# Mutating a minibinder against the methyltransferase RsmD

The target is 16S rRNA (guanine(966)-N(2))-methyltransferase RsmD from an Acidimicrobiia bacterium.

Target sequence: MTRIIAGQARGRRLRVPRGDRVRPTADRVRESIFAALGSHGDLTGAAVLDAFAGSGALGLEALSRGAAHATFVERHRGTAAVLEANIAALDFGDRCRVVRGDALRWLATAGESFDVAFCDPPYDFPDHGWERLLGRLRANILVVESDRAVPAHPAWLVISERRRGSTVVQMATPRTAGDDETSAAAPGRD

Starting binder: MTEEEYRARFGMSQEEARELAREMAAALSDPGRPPERKAEIRAMLRRNEGNLPFSLDVVEKRVLRQ

Structure prediction before any mutation:
């Protein structure tokens, strides 16, 4: 049974798609993600992306903890219906946008930036998919959940990595020219 | 339809579907919920007909029986 862990909707139950195609994030993993996010800033007022939303557990937890808005991307019709039902049950509809479609395609044209983005794509998401996703995503903090550490990408600095069984969770922040010692204006030293 | 087939089709068990339908009916029956929030539930149920294991009609019948 999956529940919201903390915040305004603490204890509220989520319907989680089950089956070969979808593996829900364990409550312990989700709790660990949000504890780590708390160390990097307050979710209050944040714009959040749940790029491979599933049931919406990550984005809905963020809303419960004070995020102002969450965008959920989910391509499967039945899964998106479960997600919308969860949003309605929590009465979070005024803070949610559900995009029915492919995350890579949507990100190619969206042009939006987020304070926090969650990426938990399906099992076997290929390296070239990760490269495109990481190149298109715009967020102040990125949280990746996968069966392995994802390929390094020049746009992102990984600031933490945790392994739990077969699950790897990474947090990253964007690299900027002003923060990067290798910028063209900075020859060599930190 | 088997439980496995039901879950593959709808993303939830039959028991979870009944619980969700009750939650939707309770939300529509709640005098404290603003009419626009109730209208959003009705619109959501209409657009998800065929993808959820129950319809707006089923939920509305539950409201009337309360």
């Amino acid at each position: 049974m999956t529940r919201i862990i903390a915040g305004q909707a603490r204890g509220r139950r989520l319907r989680v798609p089950r089956g070969d195609r979808v593996r829900p994030t364990a409550d312990r993993v989700r709790e660990s993600i949000f504890a780590a996010l708390g160390s990097h800033g307050d979710l209050t007022g944040a714009a959040v992306l749940d790029a491979f939303a599933g049931s919406g557990a990550l984005g809905l937890e963020a809303l419960s903890r004070g995020a102002a808005h969450a965008t959920f991307v989910e391509r499967h019709r039945g899964t998106a219906a479960v997600l919308e039902a969860n949003i309605a049950a929590l009465d979070f509809g005024d803070r949610c946008r559900v995009v029915r479609g492919d995350a890579l395609r949507w990100l190619a044209t969206a042009g939006e930036s987020f304070d926090v983005a969650f990426c938990d794509p399906p099992y076997d998401f290929p390296d070239h998919g990760w490269e495109r996703l990481l190149g298109r995503l715009r967020a102040n903090i990125l949280v990746v959940e996968s069966d392995r550490a994802v390929p390094a990408h020049p746009a992102w600095l990984v600031i933490s990595e945790r392994r739990r069984g077969s699950t790897v969770v990474q947090m990253a922040t964007p690299r900027t020219a002003g923060d990067d010692e290798t910028s063209a204006a900075a020859p060599g030293r930190d | 339809m088997t439980e496995e087939e039901y879950r593959a089709r709808f993303g939830m068990s039959q028991e979870e579907a009944r619980e969700l339908a009750r939650e939707m009916a309770a939300a529509l029956s709640d005098p404290g919920r603003p009419p626009e929030r109730k209208a959003e539930i009705r619109a959501m149920l209409r657009r998800n007909e065929g993808n959820l294991p129950f319809s707006l009609d089923v939920v509305e019948k539950r409201v009337l029986r309360q």

All structures and binding effects here are computed predictions, not experimental observations.

## A39E

Q: Is there any binding penalty from A39E?

A: None is predicted, and no bonus either. Binder position 39, in helix 3, makes no lasting contact with the target as alanine or glutamate, so the added charge seems to have no partner. The starting design remains the running best.

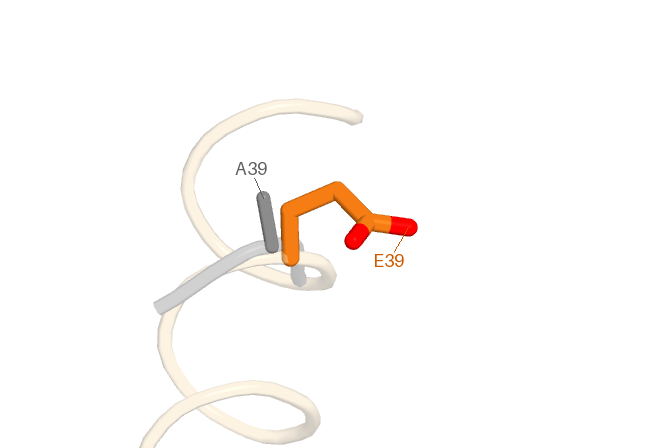
A39E, with no target residue near enough to draw; close-ups show the old side chain gray, the new one orange and target residues blue. These views use one predicted model apiece and draw its polar contacts as dashes; the text follows the consensus of the predictions, so the two can differ.

## E16L

Q: Would swapping the running best for the E16L variant improve predicted binding?

A: No, it is a large setback. Glu16, in binder helix 2, only grazes the target's Arg13, Arg15 and Arg18, yet with leucine the binder has no reliably modelled placement. A negative charge may help near these arginines even without close contact.

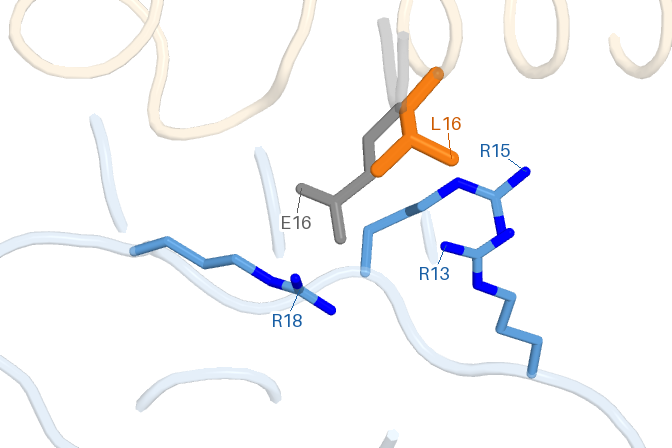
E16L beside target Arg13, Arg15 and Arg18.

## L52F

Q: Is L52F favourable or unfavourable for binding?

A: Strongly unfavourable, by prediction. Leu52, in the binder loop after helix 3, rests against the target's helical Ala81. With phenylalanine, no trustworthy bound structure emerges. The ring may be too bulky or rigid for this spot, and Leu52 stays.

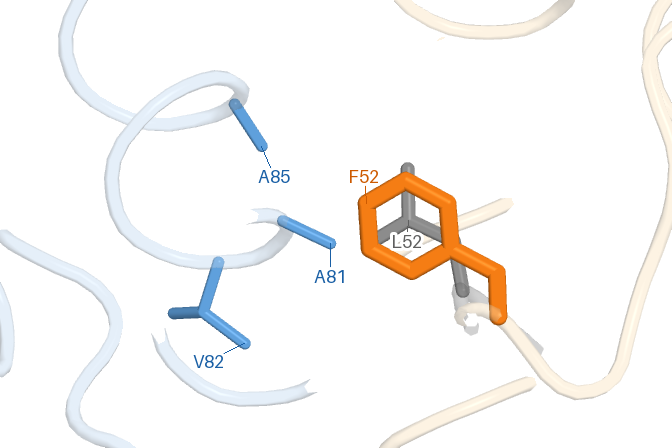
L52F with target Ala81, Val82 and Ala85.

## L20F

Q: Would the binder bind better or worse after L20F?

A: Worse, the prediction says. Leu20 in binder helix 2 lies against the target's Arg15 and Ala85, and phenylalanine touches the same residues. The contacts do not explain the loss, though leucine's shape may simply fit better.

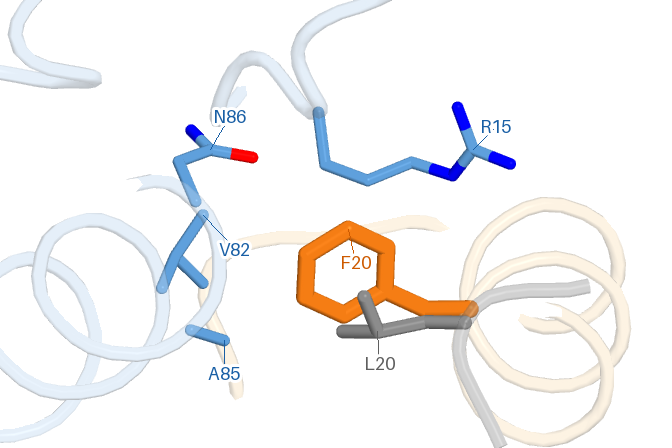
L20F with target Arg15, Val82, Ala85 and Asn86.

## E16N

Q: Does E16N carry a binding penalty?

A: Yes, a penalty is predicted. Of the target arginines that binder Glu16 brushes, asparagine reaches only Arg13. Elsewhere, binder Gly11 and Arg33 gain hydrogen bonds to the backbones of target Arg18 and Ala88, respectively, while binder Arg37 stops leaning on target Asp91. Both leucine and asparagine lose ground here, which suggests that the charge matters and polarity alone is not enough.

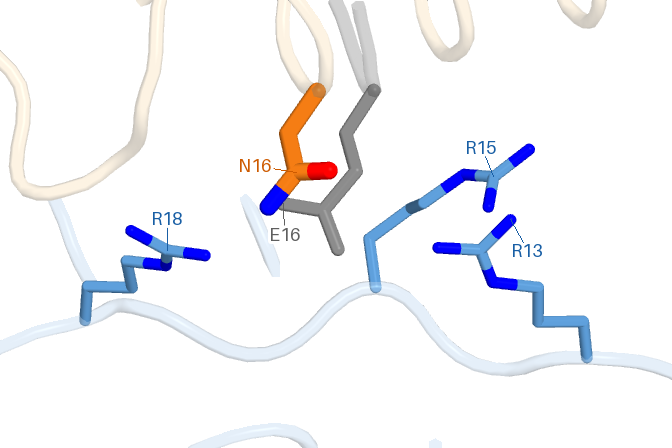
E16N beside target Arg13, Arg15 and Arg18.

## E19D

Q: Would trading the running best for the E19D variant improve our hit?

A: No, it is predicted to be a lateral change. Glu19 in binder helix 2 forms salt bridges with the target's Arg13 and Arg15, and the shorter aspartate keeps only the Arg13 bridge. Retaining the charge appears sufficient, but with nothing gained, Glu19 stays.

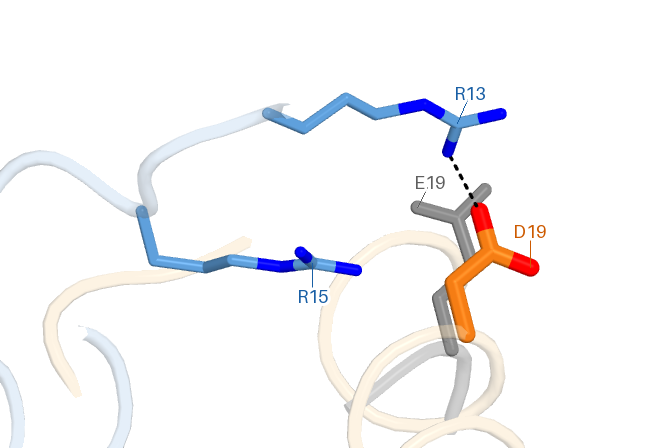
E19D with target Arg13 and Arg15.

## E23N

Q: Does E23N count as favourable or unfavourable for binding?

A: Unfavourable, by a wide predicted margin. Glu23 in binder helix 2 makes a salt bridge with the target's Arg15, whereas the shorter, neutral asparagine hardly reaches that residue. The likely cost is an interaction lost with nothing to replace it.

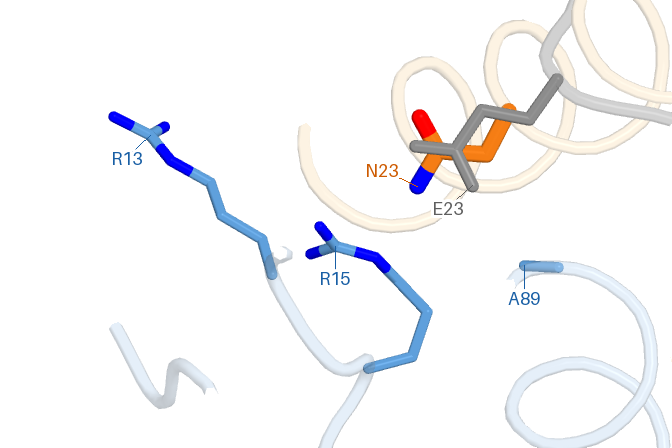
E23N with target Arg13, Arg15 and Ala89.

## Q14P

Q: Should we expect better or worse binding after Q14P?

A: Better, in the prediction, and this variant becomes the running best. Neither glutamine nor proline at binder position 14 keeps in contact with the target, so the interface offers no explanation. The position is near the start of helix 2, where proline is often well accommodated and might steady the backbone.

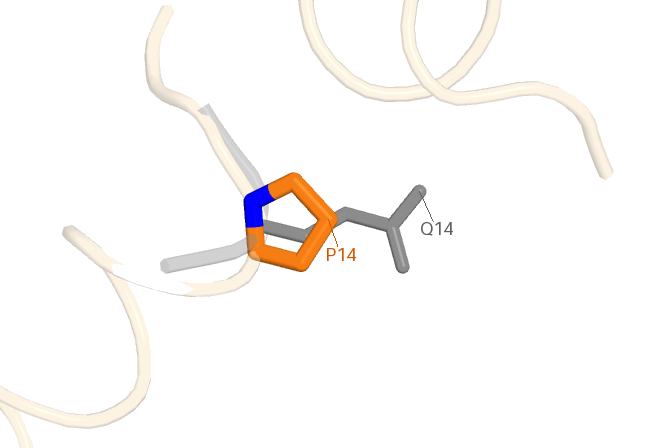
Q14P, with no target residue near enough to draw.

## E23D

Q: Any binding penalty from E23D?

A: Yes, the prediction shows one, although binder Asp23 preserves the salt bridge to target Arg15. Other contacts shift: binder Met12 meets target Pro17, and binder Met24 moves from target Ala88 to Ala85. Binder Arg33 stops resting on target Asp91 and approaches the like-charged Arg12, while binder Arg7 escapes a similar pairing with target Arg18. The shorter acid may hold its bridge only by moving the binder into a poorer fit.

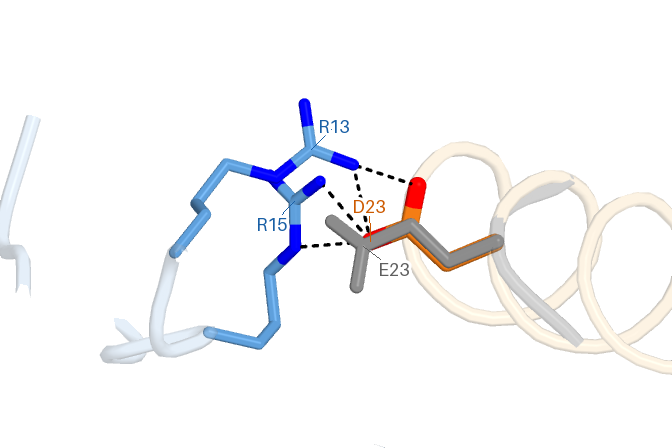
E23D with target Arg13 and Arg15, the old binder superimposed on the new pose.

## M24F

Q: Would replacing the running best with the M24F variant improve our hit?

A: Yes, an improvement is predicted, and M24F joins Q14P in the running best. Met24 in binder helix 2 covers the target's Ala88 and Ala89, and phenylalanine extends that cover to Ala85. These small side chains plausibly leave a shallow nonpolar surface that suits a flat ring.

Around it, binder Glu23 gains a salt bridge to target Arg12, and binder Leu52 reaches target Ala85 as Leu20 leaves it. There are possible costs: binder Asn48 loses a hydrogen bond to target Arg100, binder Arg33 no longer lies against target Asp91, and binder Glu40 nears that same acid.

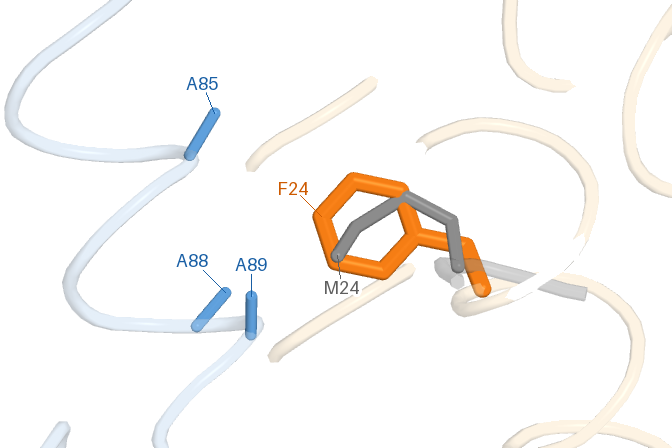
M24F with target Ala85, Ala88 and Ala89.

## A27K

Q: Is A27K favourable or unfavourable for binding?

A: Favourable, as modelled, so it is carried forward with Q14P/M24F. Ala27 in binder helix 2 has no stable contact with the target. Lysine lies along target Ala89, hydrogen-bonds to its backbone and forms a salt bridge with Asp91. Binder Arg37 gives up its own bridge to that aspartate, and binder Glu40 is no longer close to it. Lysine probably suits this spot because its long stem covers nonpolar surface while its tip reaches oxygen atoms at the end of the target helix.

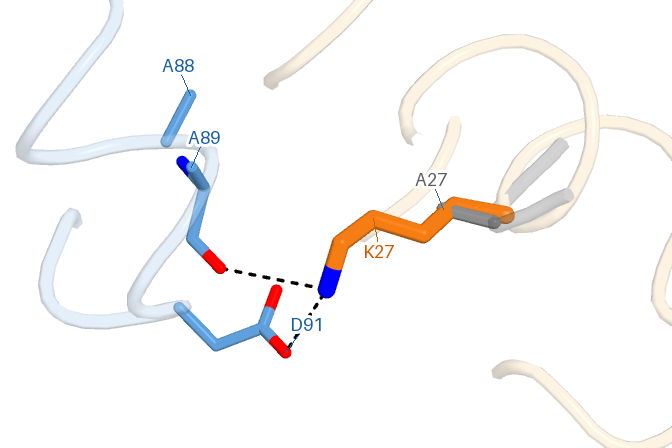
A27K with target Ala88, Ala89 and Asp91.

## M44W

Q: Would binding be better or worse after M44W?

A: Far worse, according to the prediction. Met44 in binder helix 3 sits against the target's Glu84 and Ala85. With tryptophan, the complex cannot be modelled with confidence. Its large, rigid side chain may not fit where flexible methionine does.

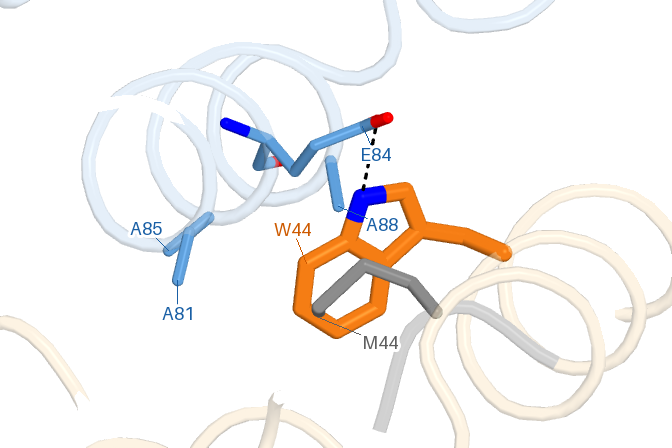
M44W with target Ala81, Glu84, Ala85 and Ala88.

## E23L

Q: Is there a binding penalty for E23L?

A: Neither a penalty nor a bonus is predicted, so Glu23 stays. In the running best, this binder glutamate forms a salt bridge with target Arg12, and leucine trades that for nonpolar contact with target Ala89. Charge is evidently not essential in this setting: the new contact may compensate in a way asparagine and aspartate could not. Those were tried before M24F/A27K, however, so the comparison is imperfect.

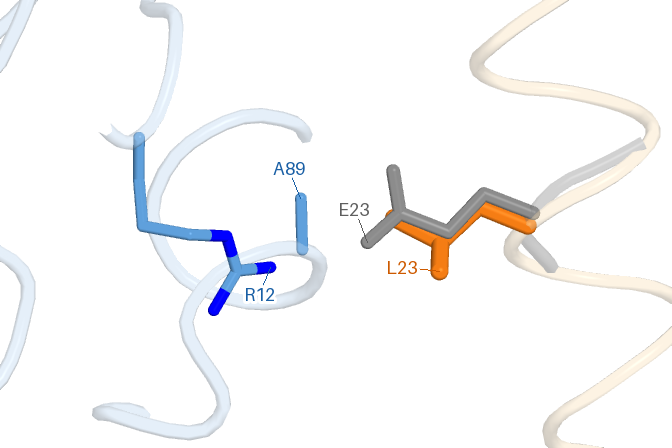
E23L with target Arg12 and Ala89.

## N48R

Q: Would switching from the running best to the N48R variant improve our hit?

A: No, the prediction is a major setback. Asn48 in binder helix 3 touches the target's Ala81 and hydrogen-bonds to Glu84. Arginine keeps the Ala81 contact and makes a salt bridge with Glu84, while binder Asn51 also reaches Ala81. These apparent gains leave the result unexplained. Crowding is one possibility, since binder Arg47 already pairs with target Glu84.

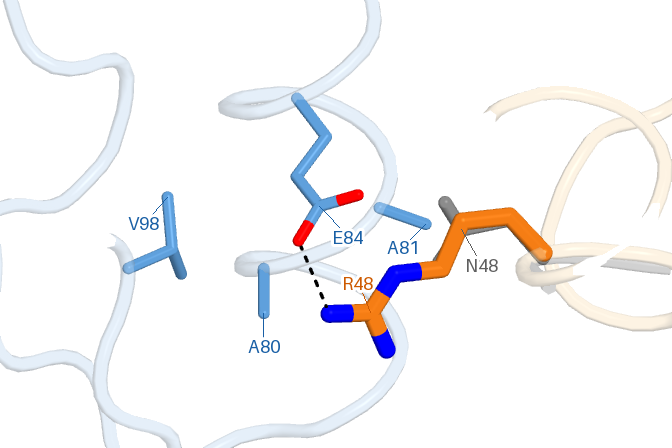
N48R with target Ala80, Ala81, Glu84 and Val98.

## M44L

Q: Is M44L favourable or unfavourable for binding?

A: Neither; it looks neutral in the prediction, and Met44 stays. Leucine only skims the target's Glu84, Ala85 and Ala88, where the binder's methionine sits firmly against Glu84 and Ala85. Binder Asn48 regains its hydrogen bond to target Arg100, but binder Arg47 nears that positive charge and binder Leu52 loses target Ala85. Together with tryptophan, this suggests that avoiding bulk matters more here than snug contact.

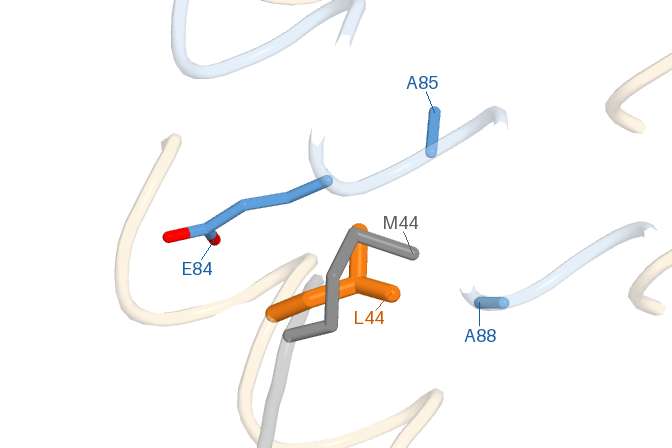
M44L with target Glu84, Ala85 and Ala88.

## The resulting design

The best design overall is Q14P/M24F/A27K. It is predicted to bind far better than the starting binder, with a confidently modelled interface.

Final binder: MTEEEYRARFGMSPEEARELAREFAAKLSDPGRPPERKAEIRAMLRRNEGNLPFSLDVVEKRVLRQ

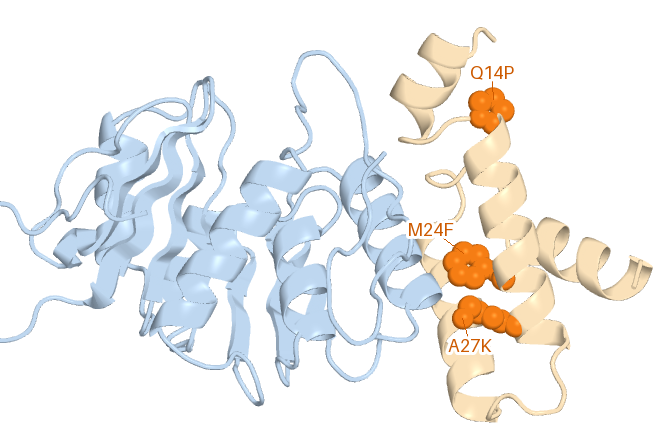
The whole final complex, with the target pale blue, the binder pale orange and the side chains that differ from the start as orange spheres.

## What this target wants from a binder

The predictions favour nonpolar cover for the target's alanine-rich helix: binder Phe24 over Ala85, Ala88 and Ala89, Leu52 over Ala81 and Ala85, and methionine or leucine at binder position 44. An aromatic ring helps at position 24, but those tried at 20, 44 and 52 are best avoided.

Facing the target's arginine-rich loop, they favour Leu20 against Arg15 and acids on binder helix 2: glutamate at 16 and either acid at 19. Binder position 23 accepts glutamate or, in the final background, leucine, while asparagine and aspartate are disfavoured.

By the target's Asp91, they favour a long, positive side chain, binder Lys27. Binder Arg33, Arg37 and Arg47 also pair with target Asp91, Asp94 and Glu84, respectively, though none was varied. An extra salt bridge does not guarantee a gain, as binder position 48 prefers asparagine to arginine. Away from the interface, the predictions favour proline at binder position 14, possibly for its effect on the binder's own shape.